# Editing an antibody against ribosomal protein S17

The target, 30S ribosomal protein S17 from unclassified Mycoplasmatales: MNQVFTGTVIGLKNAKTATVELVTNRLHDKYRKLIKSKKKIQAHNENHELQVGDRVIIKSSRPYSATKRFLVIEKVKSAIPRGVVE

The starting antibody Fv, numbered sequentially along each chain: VH: EVQLVESGGGLVQPGGSLRLSCAASGFSLSYFDMTWVRQAPGKGLEWVSYIDDKGDKIYYADSVKGRFTISRDNSKNTLYLQMNSLRAEDTAVYYCARLVMEASTIVNNVWGQGTLVTVSS VL: DIQMTQSPSSLSASVGDRVTITCQASQDIGSNLNWYQQKPGKAPKLLIYDADDLYTGVPSRFSGSGSGTDFTFTISSLQPEDIATYYCQQNDGGIQTFGQGTKVEIK

The predicted pose of the binder on its target:
């Protein structure tokens, strides 16, 4: 199975640690509506220049610490066309 | 720049064989599950095969099972599709694609440009 | 196996029109439904994943909704660059099923 996940950087404790938020949908039984479920994962950042709000791809890895079991493997680049205003 | 480039397509007779390559650049193929998807001229997308990041799990569409073999060489950053016993219905553009988990679903987040395979007498 | 039935097979609309495409799964797939755009002569691109989430960099005029077996894809205001074929897709652990596609043209 695919062991890589896309998430959003929501915190940077230091240059080597990113807190990454994963968001999934689940169906609410009573209202039959999609409900967002959020999980926070700490990931090791070896060499990427990250800011809060960046989208990243993370992979499960051997533990870097008691709580850091993921590695940042890619910073997702936005496909914003030139000439598009905010 | 993250990119996938297919090659190896061409004209082949029914019953023939062809090997497609999918070269990855800008990322390590070894981190990702990969897939092949094809599209017959003027038709829709059809999934062909899947291989996980280590090459341990492999799935095929029923239409190609026993004739096609997906493989990967992570040291060459390349995915392959060996196609044997080709039939006219295998005529299509063949795309490779990279898989990631977005939310709770698996998506094809990067696609190659495709390579055309024509099976004709 | 799961079948995905997409409707309509083609449509023609004016710039600025609201466009709606539906996709029906043969069994309950929860929110496990993605939408791709394919422009003529190009590879497909991911637009919407997990029923209703926009992929990075996708304009907000695109949206998705639904769960279970019935899903809807909407372009709120059709633009000239939206001429393409749109596909719904389900992925079950690496096994993919696509709808047959909806060709969208400007009239």
């Amino acid at each position: 199975m695919n062991q890589v996940f896309t998430g959003t950087v929501i915190g940077l404790k230091n240059a080597k640690t990113a807190t990454v938020e994963l968001v999934t949908n689940r169906l609410h039984d009573k209202y039959r509506k999609l409900i967002k479920s959020k999980k926070k994962i700490q990931a090791h950042n070896e060499n990427h220049e990250l800011q809060v709000g960046d989208r990243v791809i993370i992979k499960s890895s051997r533990p870097y610490s008691a709580t850091k079991r993921f590695l940042v493997i890619e910073k997702v680049k936005s496909a914003i066309p030139r000439g598009v205003v905010e | 720049e993250v990119q996938l480039v297919e090659s190896g397509g061409g004209l082949v007779q029914p019953g023939g064989s062809l090997r497609l390559s999918c070269a990855a650049s800008g990322f390590s193929l070894s981190y990702f599950d990969m897939t092949w998807v094809r599209q017959a001229p003027g038709k829709g997308l059809e999934w062909v095969s899947y291989i996980d990041d280590k090459g341990d799990k492999i799935y095929y569409a029923d239409s190609v099972k026993g004739r096609f073999t997906i493989s990967r060489d992570n040291s060459k950053n390349t995915l392959y599709l060996q196609m044997n016993s080709l039939r006219a219905e295998d005529t299509a553009v063949y795309y490779c694609a990279r898989l990631v988990m977005e939310a709770s679903t698996i998506v094809n987040n990067v696609w190659g440009q495709g390579t055309l395979v024509t099976v004709s007498s | 196996d799961i079948q995905m039935t997409q409707s309509p097979s083609s449509l023609s609309a004016s710039v600025g029109d609201r466009v709606t495409i539906t996709c029906q799964a043969s069994q309950d797939i929860g929110s496990n439904l993605n939408w791709y755009q394919q422009k003529p002569g190009k590879a497909p691109k991911l637009l919407i994943y997990d029923a209703d989430d926009l992929y990075t960099g996708v304009p907000s005029r695109f949206s998705g909704s639904g769960s279970g077996t019935d899903f809807t894809f909407t372009i709120s205001s059709l633009q000239p660059e939206d001429i393409a074929t749109y596909y719904c897709q389900q992925n079950d652990g690496g096994i993919q099923t696509f709808g047959q596609g909806t060709k969208v043209e400007i009239k």

Every structure here was predicted, and every effect came from comparing modelled interfaces, not from measurement.

1. The first mutant combined heavy-chain D33T, in CDR-H1, with heavy-chain R98I and E102W, in CDR-H3. The starting design could not be placed reliably on the target, so the old residues had no known partners. The mutant scored below it. Its placement was just as uncertain, leaving no contacts to explain the cost of removing these charges, and the edits were dropped.

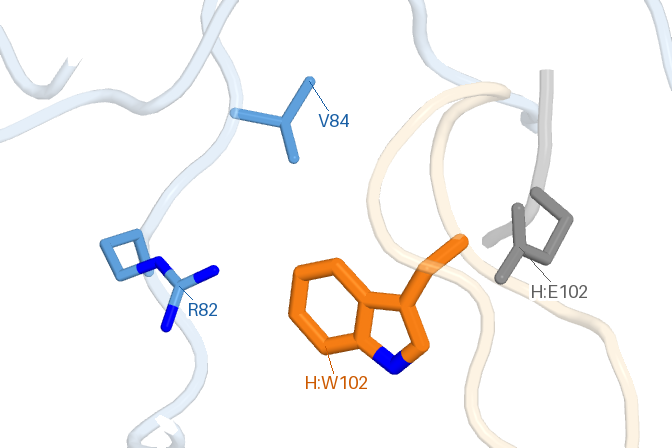
Heavy-chain E102W is shown near target R82 and V84, with the old binder laid onto the new pose, the old side chain gray, the new one orange and target residues blue. These views use one predicted model apiece and draw its polar contacts as dashes; the text counts only contacts that most of the models share.

2. Heavy-chain E102L, A103M and S104G rewrote a stretch of CDR-H3 whose contacts were likewise unknown. Computed binding went down. The more hydrophobic loop still found no dependable pose, so there was no structural explanation, and the starting design remained the incumbent, the best design so far.

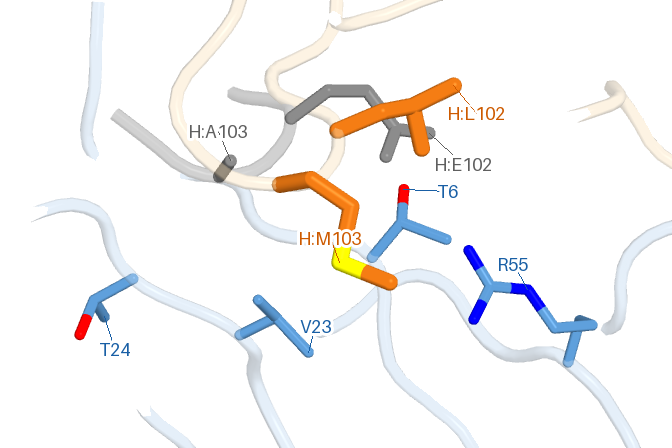
Heavy-chain A103M and E102L are shown with target T6, V23, T24 and R55.

3. Heavy-chain M101R replaced a CDR-H3 methionine that had no assignable partner. The calculation favored this edit, and the mutant became the incumbent. A credible pose appeared, in which heavy-chain R101 packed against target F5 and used its backbone to hydrogen-bond with both the backbone and side chain of target T6. Arginine's long stem can lie against an aromatic ring while its charged tip stays hydrated, which may have helped seat the loop along this target strand.

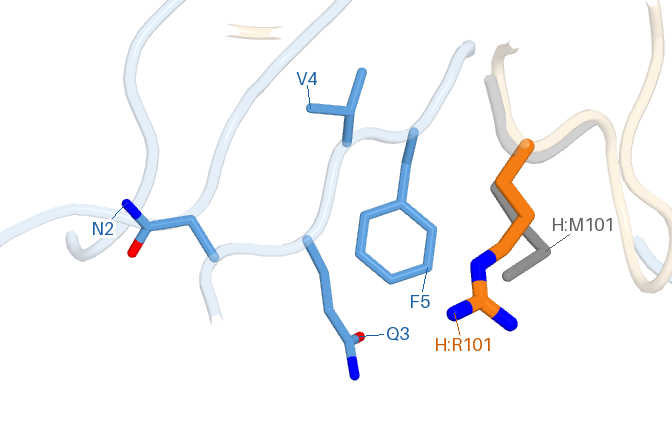
Heavy-chain M101R is shown with target N2, Q3, V4 and F5.

4. Heavy-chain S104G and N108S came with light-chain S31D. Heavy-chain S104 had grazed target T24 and N25, heavy-chain N108 had no lasting contact, and light-chain S31, in CDR-L1, had rested on target L34. The mutant scored level with the incumbent and was not kept. Heavy-chain G104 only brushed target N25, and the other new residues held no steady contact. As the pose shifted, light-chain D50 gained a salt bridge to target K36, while heavy-chain R101 lost its packing and backbone pairing, and light-chain Y49 its hydrogen bond to target R55. These changes may have cancelled out.

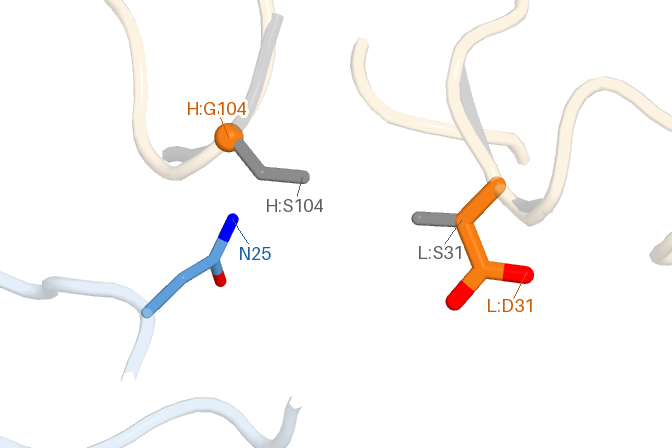
Light-chain S31D and heavy-chain S104G are shown with target N25, the old binder laid onto the new pose.

5. Heavy-chain S104E put a longer, acidic side chain where serine had skimmed target T24 and N25. Computed binding hardly moved, and the incumbent stayed. The glutamate packed against both residues and hydrogen-bonded to the target N25 backbone. The pose shifted, bringing heavy-chain A103 against target V23 and light-chain D50 into a salt bridge with target K36. However, light-chain D50 lost contacts with target N25, and light-chain S31 left target L34. The edit apparently traded contacts with no net benefit.

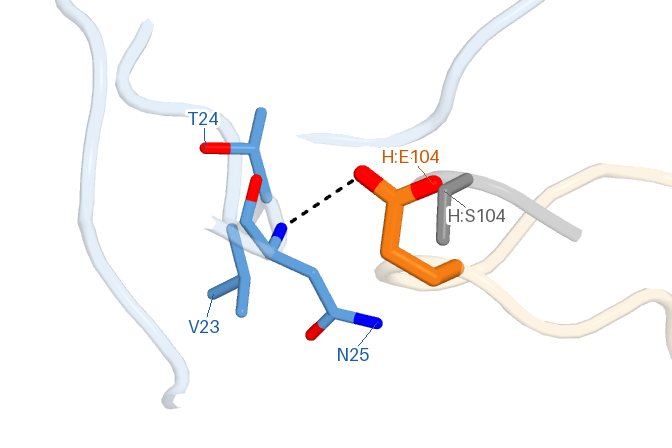
Heavy-chain S104E is shown with target V23, T24 and N25.

6. Heavy-chain E102W was paired with heavy-chain N108S. The glutamate had packed against and hydrogen-bonded to target T6 and formed a salt bridge with target R55; the asparagine had no regular partner. The calculation had no real preference, so neither edit was retained. The tryptophan lay against target T6 and V76, and the serine stayed unengaged. Light-chain Y55 and T56 reached target A79, while light-chain D52 lost its hydrogen bond to target N25. Either the new contacts offset the lost ones, or the salt bridge had been worth little.

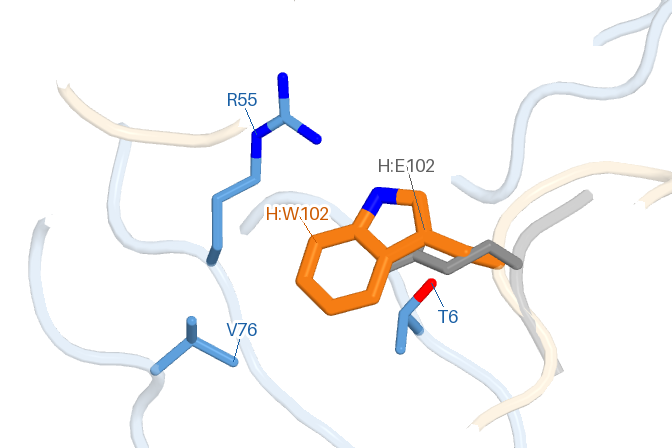
Heavy-chain E102W is shown with target T6, R55 and V76.

7. Heavy-chain A103G accompanied light-chain D52E, in CDR-L2. The alanine had packed on target T24, while the aspartate had made a hydrogen bond to target N25 and a salt bridge to target K36. This mutant scored above the incumbent and replaced it. Heavy-chain G103 only grazed target V23 and T24. Light-chain E52 kept the salt bridge and added packing on target L34, and light-chain D53 took over hydrogen bonding to target N25. Glutamate's extra methylene may have suited a leucine beside a lysine, and glycine may have relaxed the loop, but their effects could not be separated.

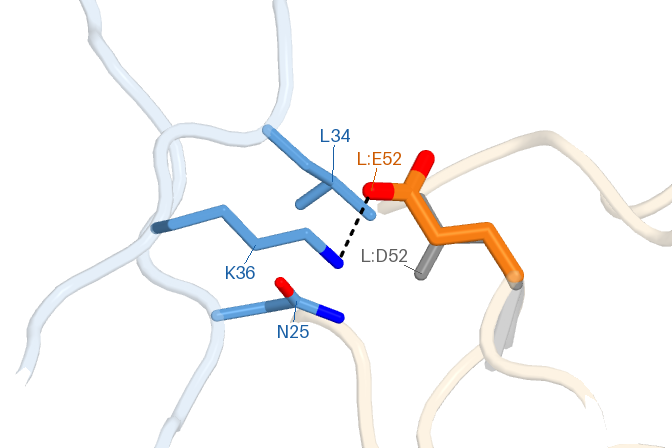
Light-chain D52E is shown with target N25, L34 and K36.

8. Heavy-chain D53N, R98N and E102Q exchanged charged side chains for neutral amides. Heavy-chain D53, in CDR-H2, had no steady partner, heavy-chain R98 had a salt bridge to target E74, and heavy-chain E102 had engaged target T6 and R55. Computed binding fell steeply, and the edits were discarded. No reliable pose remained. The previous swap of heavy-chain E102 had been tolerated, making the lost bridge to target E74 a plausible but unproven cause.

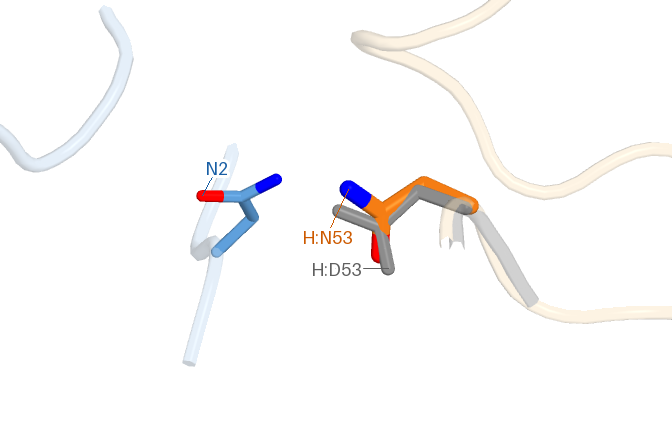
Heavy-chain D53N is shown with target N2, the mutant laid onto the earlier design's pose.

9. Heavy-chain F32W and R98K were combined with light-chain T56L. The CDR-H1 phenylalanine had sat on target V4, I57 and I73, the arginine had paired with target E74, and the threonine had lain against target R55 and V76. The calculation strongly disfavored the mutant, which was set aside. Again the antibody could not be placed with confidence. Tryptophan may have overfilled the hydrophobic patch, or lysine may have lacked arginine's reach and geometry, although the leucine could also have contributed.

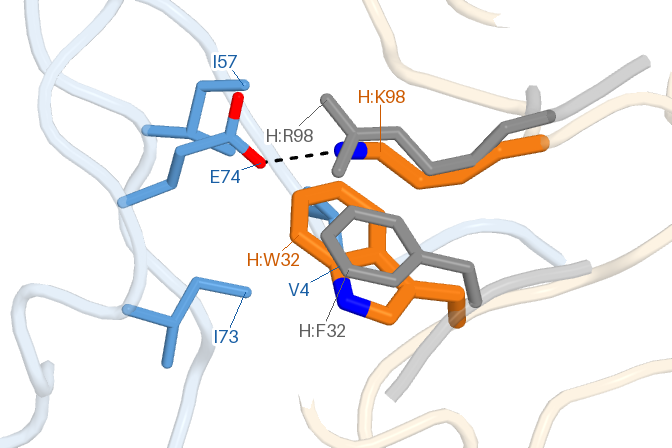
Heavy-chain F32W and R98K are shown with target V4, I57, I73 and E74.

10. Heavy-chain E102N alone shortened and neutralized the residue that had contacted target T6 and bridged to target R55. Computed binding went up, giving a new incumbent. Asparagine preserved the packing and hydrogen bond with target T6 but gave up the salt bridge. Heavy-chain V100 gained packing on target F5, while the heavy-chain R101 backbone lost its bond to the target T6 side chain. The charge was evidently dispensable, and the compact amide may have let the loop settle better against the strand.

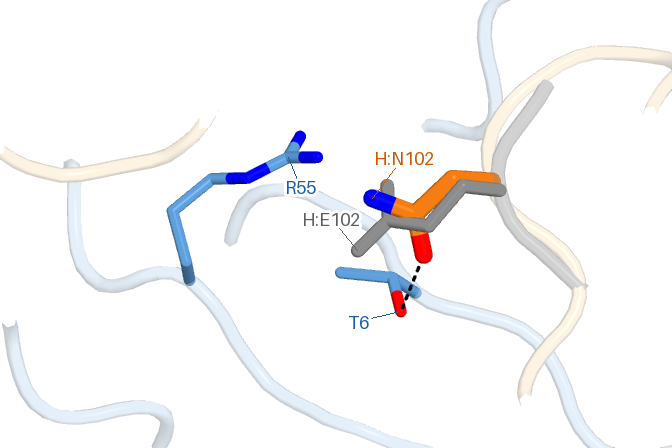
Heavy-chain E102N is shown with target T6 and R55.

11. Light-chain S31I replaced a serine that by then hydrogen-bonded to the target N25 backbone as well as packing on target L34. The mutant scored far below the incumbent and was abandoned. Isoleucine packed on both residues but could not supply the hydrogen bond. Heavy-chain R101 regained its bond to target T6, yet heavy-chain V100, heavy-chain S104 and light-chain D50 lost contacts with target F5, T24 and N25, respectively. Since aspartate had been tolerated here in an earlier combination, the trouble was probably a branched, nonpolar group intruding on a polar network.

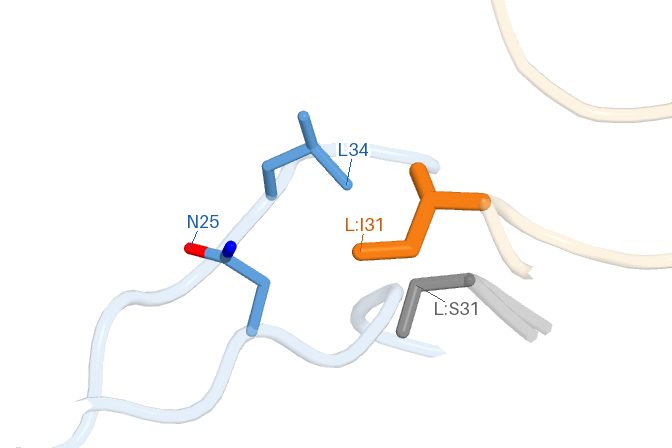
Light-chain S31I is shown with target N25 and L34.

12. Light-chain D28N, L33V and Y55E altered residues with little direct involvement. The aspartate had brushed target R32, the tyrosine had brushed target V76, and the leucine had no lasting contact. Together the edits were expected to help, and all were carried forward. Light-chain N28 just reached target L27, while the other new residues had no steady partners. The heavy-chain Y31 backbone gained a hydrogen bond to target K59, whereas heavy-chain D53 and N102 lost packing on target N2 and T6. These contacts did not clearly explain the gain, which may have been indirect.

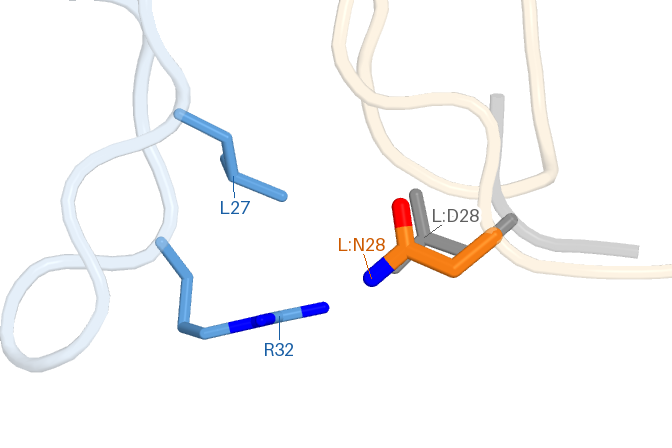
Light-chain D28N is shown with target L27 and R32.

13. Heavy-chain V100W and S104Y introduced large aromatics into CDR-H3. The valine had nestled against target V4, F5 and I57, and the serine had packed on target T24 and hydrogen-bonded to the target N25 backbone. The pair was expected to hurt severely and was not adopted. The pose became unreliable, suggesting crowding. Position 104 had earlier accepted glutamate, which cast some suspicion on the tryptophan, but neither ring was tested alone.

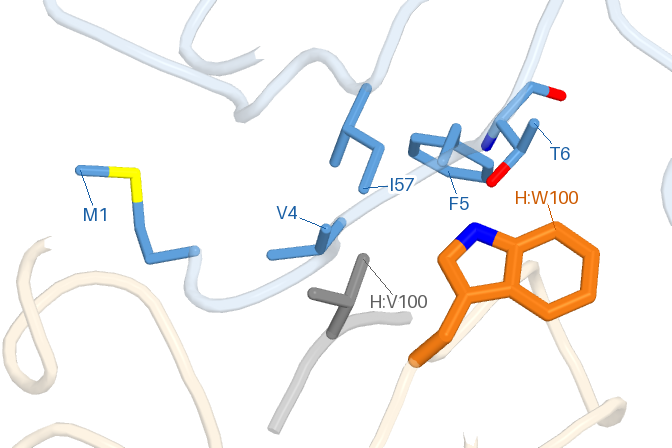
Heavy-chain V100W is shown with target M1, V4, F5, T6 and I57.

14. Heavy-chain Y31E was joined by heavy-chain G103S. The tyrosine had packed on target K59 and I73, with its backbone bonded to that lysine, while the glycine had skimmed target V23 and T24. Computed binding dropped sharply, so the incumbent stood. Heavy-chain E31 kept the old contacts and added a salt bridge to target K59, and heavy-chain S103 hydrogen-bonded to the backbones of target V23 and N25. However, heavy-chain S104 lost its packing on target T24, and light-chain S31 its bond to target N25. The new polar contacts may not have repaid the missing ring and the disturbed network.

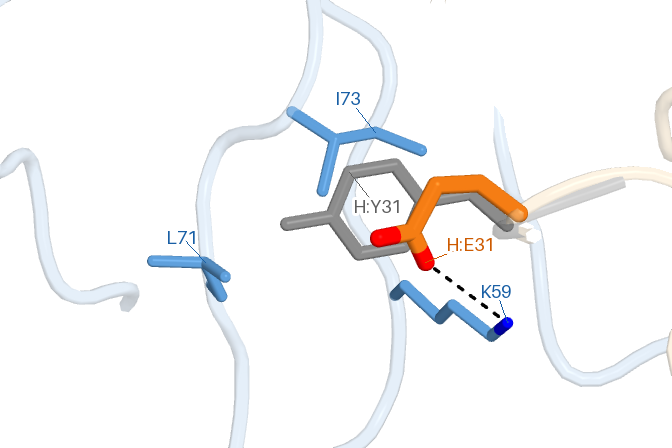
Heavy-chain Y31E is shown with target K59, L71 and I73.

15. Heavy-chain Y31L and D33L were tried with light-chain N28S. The tyrosine had engaged target K59 and I73, the aspartate had rested on target M1, and the asparagine had grazed target L27. The calculation disfavored the mutant, and it was not kept. Heavy-chain L31 retained the same partners, but the other new residues had no steady contact. Leucine may have covered the patch less well than tyrosine, or the lost contact with target M1 may have mattered.

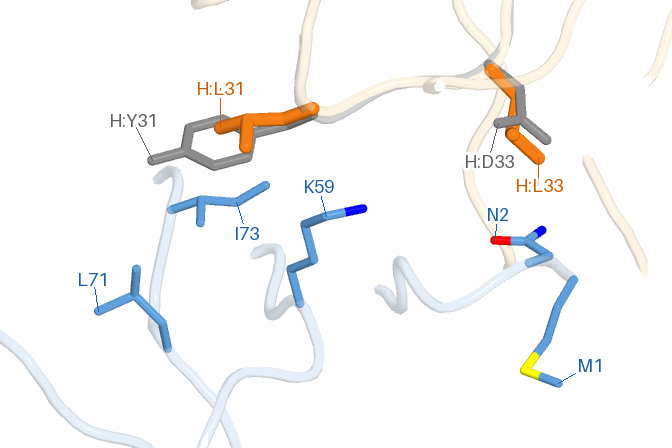
Heavy-chain Y31L and D33L are shown with target M1, N2, K59, L71 and I73.

Mutant 12 was the best design overall, with a confidently modelled interface and far better predicted binding than the start. It carried heavy-chain M101R, E102N and A103G, and light-chain D28N, L33V, D52E and Y55E.

Its sequence was: VH: EVQLVESGGGLVQPGGSLRLSCAASGFSLSYFDMTWVRQAPGKGLEWVSYIDDKGDKIYYADSVKGRFTISRDNSKNTLYLQMNSLRAEDTAVYYCARLVRNGSTIVNNVWGQGTLVTVSS VL: DIQMTQSPSSLSASVGDRVTITCQASQNIGSNVNWYQQKPGKAPKLLIYDAEDLETGVPSRFSGSGSGTDFTFTISSLQPEDIATYYCQQNDGGIQTFGQGTKVEIK

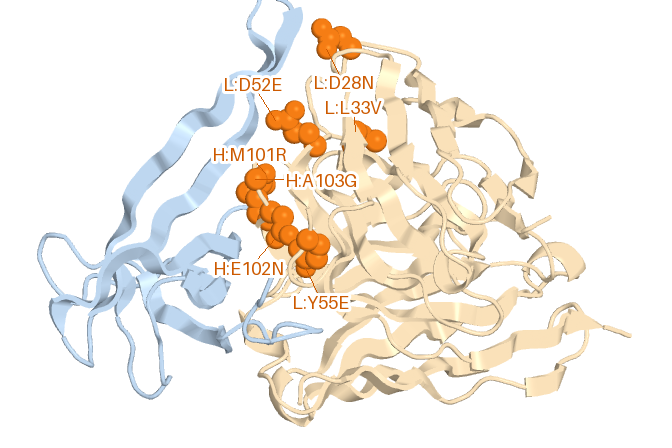
The final complex is shown with the target pale blue, the binder pale orange and side chains that differ from the start as orange spheres.

The predictions favored a CDR-H3 lying along target V4 to T6, with heavy-chain R101 pairing backbones and packing on target F5, and a compact, neutral heavy-chain N102 bonding to target T6. Heavy-chain F32 and V100 covered the hydrophobic patch of target V4, F5, I57 and I73. At its edges, heavy-chain Y31 lay on target K59 and I73, and heavy-chain R98 and D53 paired with target E74 and K59, respectively.

Around target N25, the predictions favored polar partners: serines at light-chain 31 and heavy-chain 104, and aspartates at light-chain 50 and 53, with heavy-chain G103 close by. Light-chain E52 supplied both packing for target L34 and an acid for target K36.

The clearest thing to avoid was a branched hydrophobic residue at light-chain 31. Enlarging heavy-chain F32 or V100, or replacing heavy-chain Y31 or R98, was also disfavored, though only in combination with other edits. An extra salt bridge or hydrogen bond did not by itself promise better predicted binding, especially when existing contacts were lost alongside it.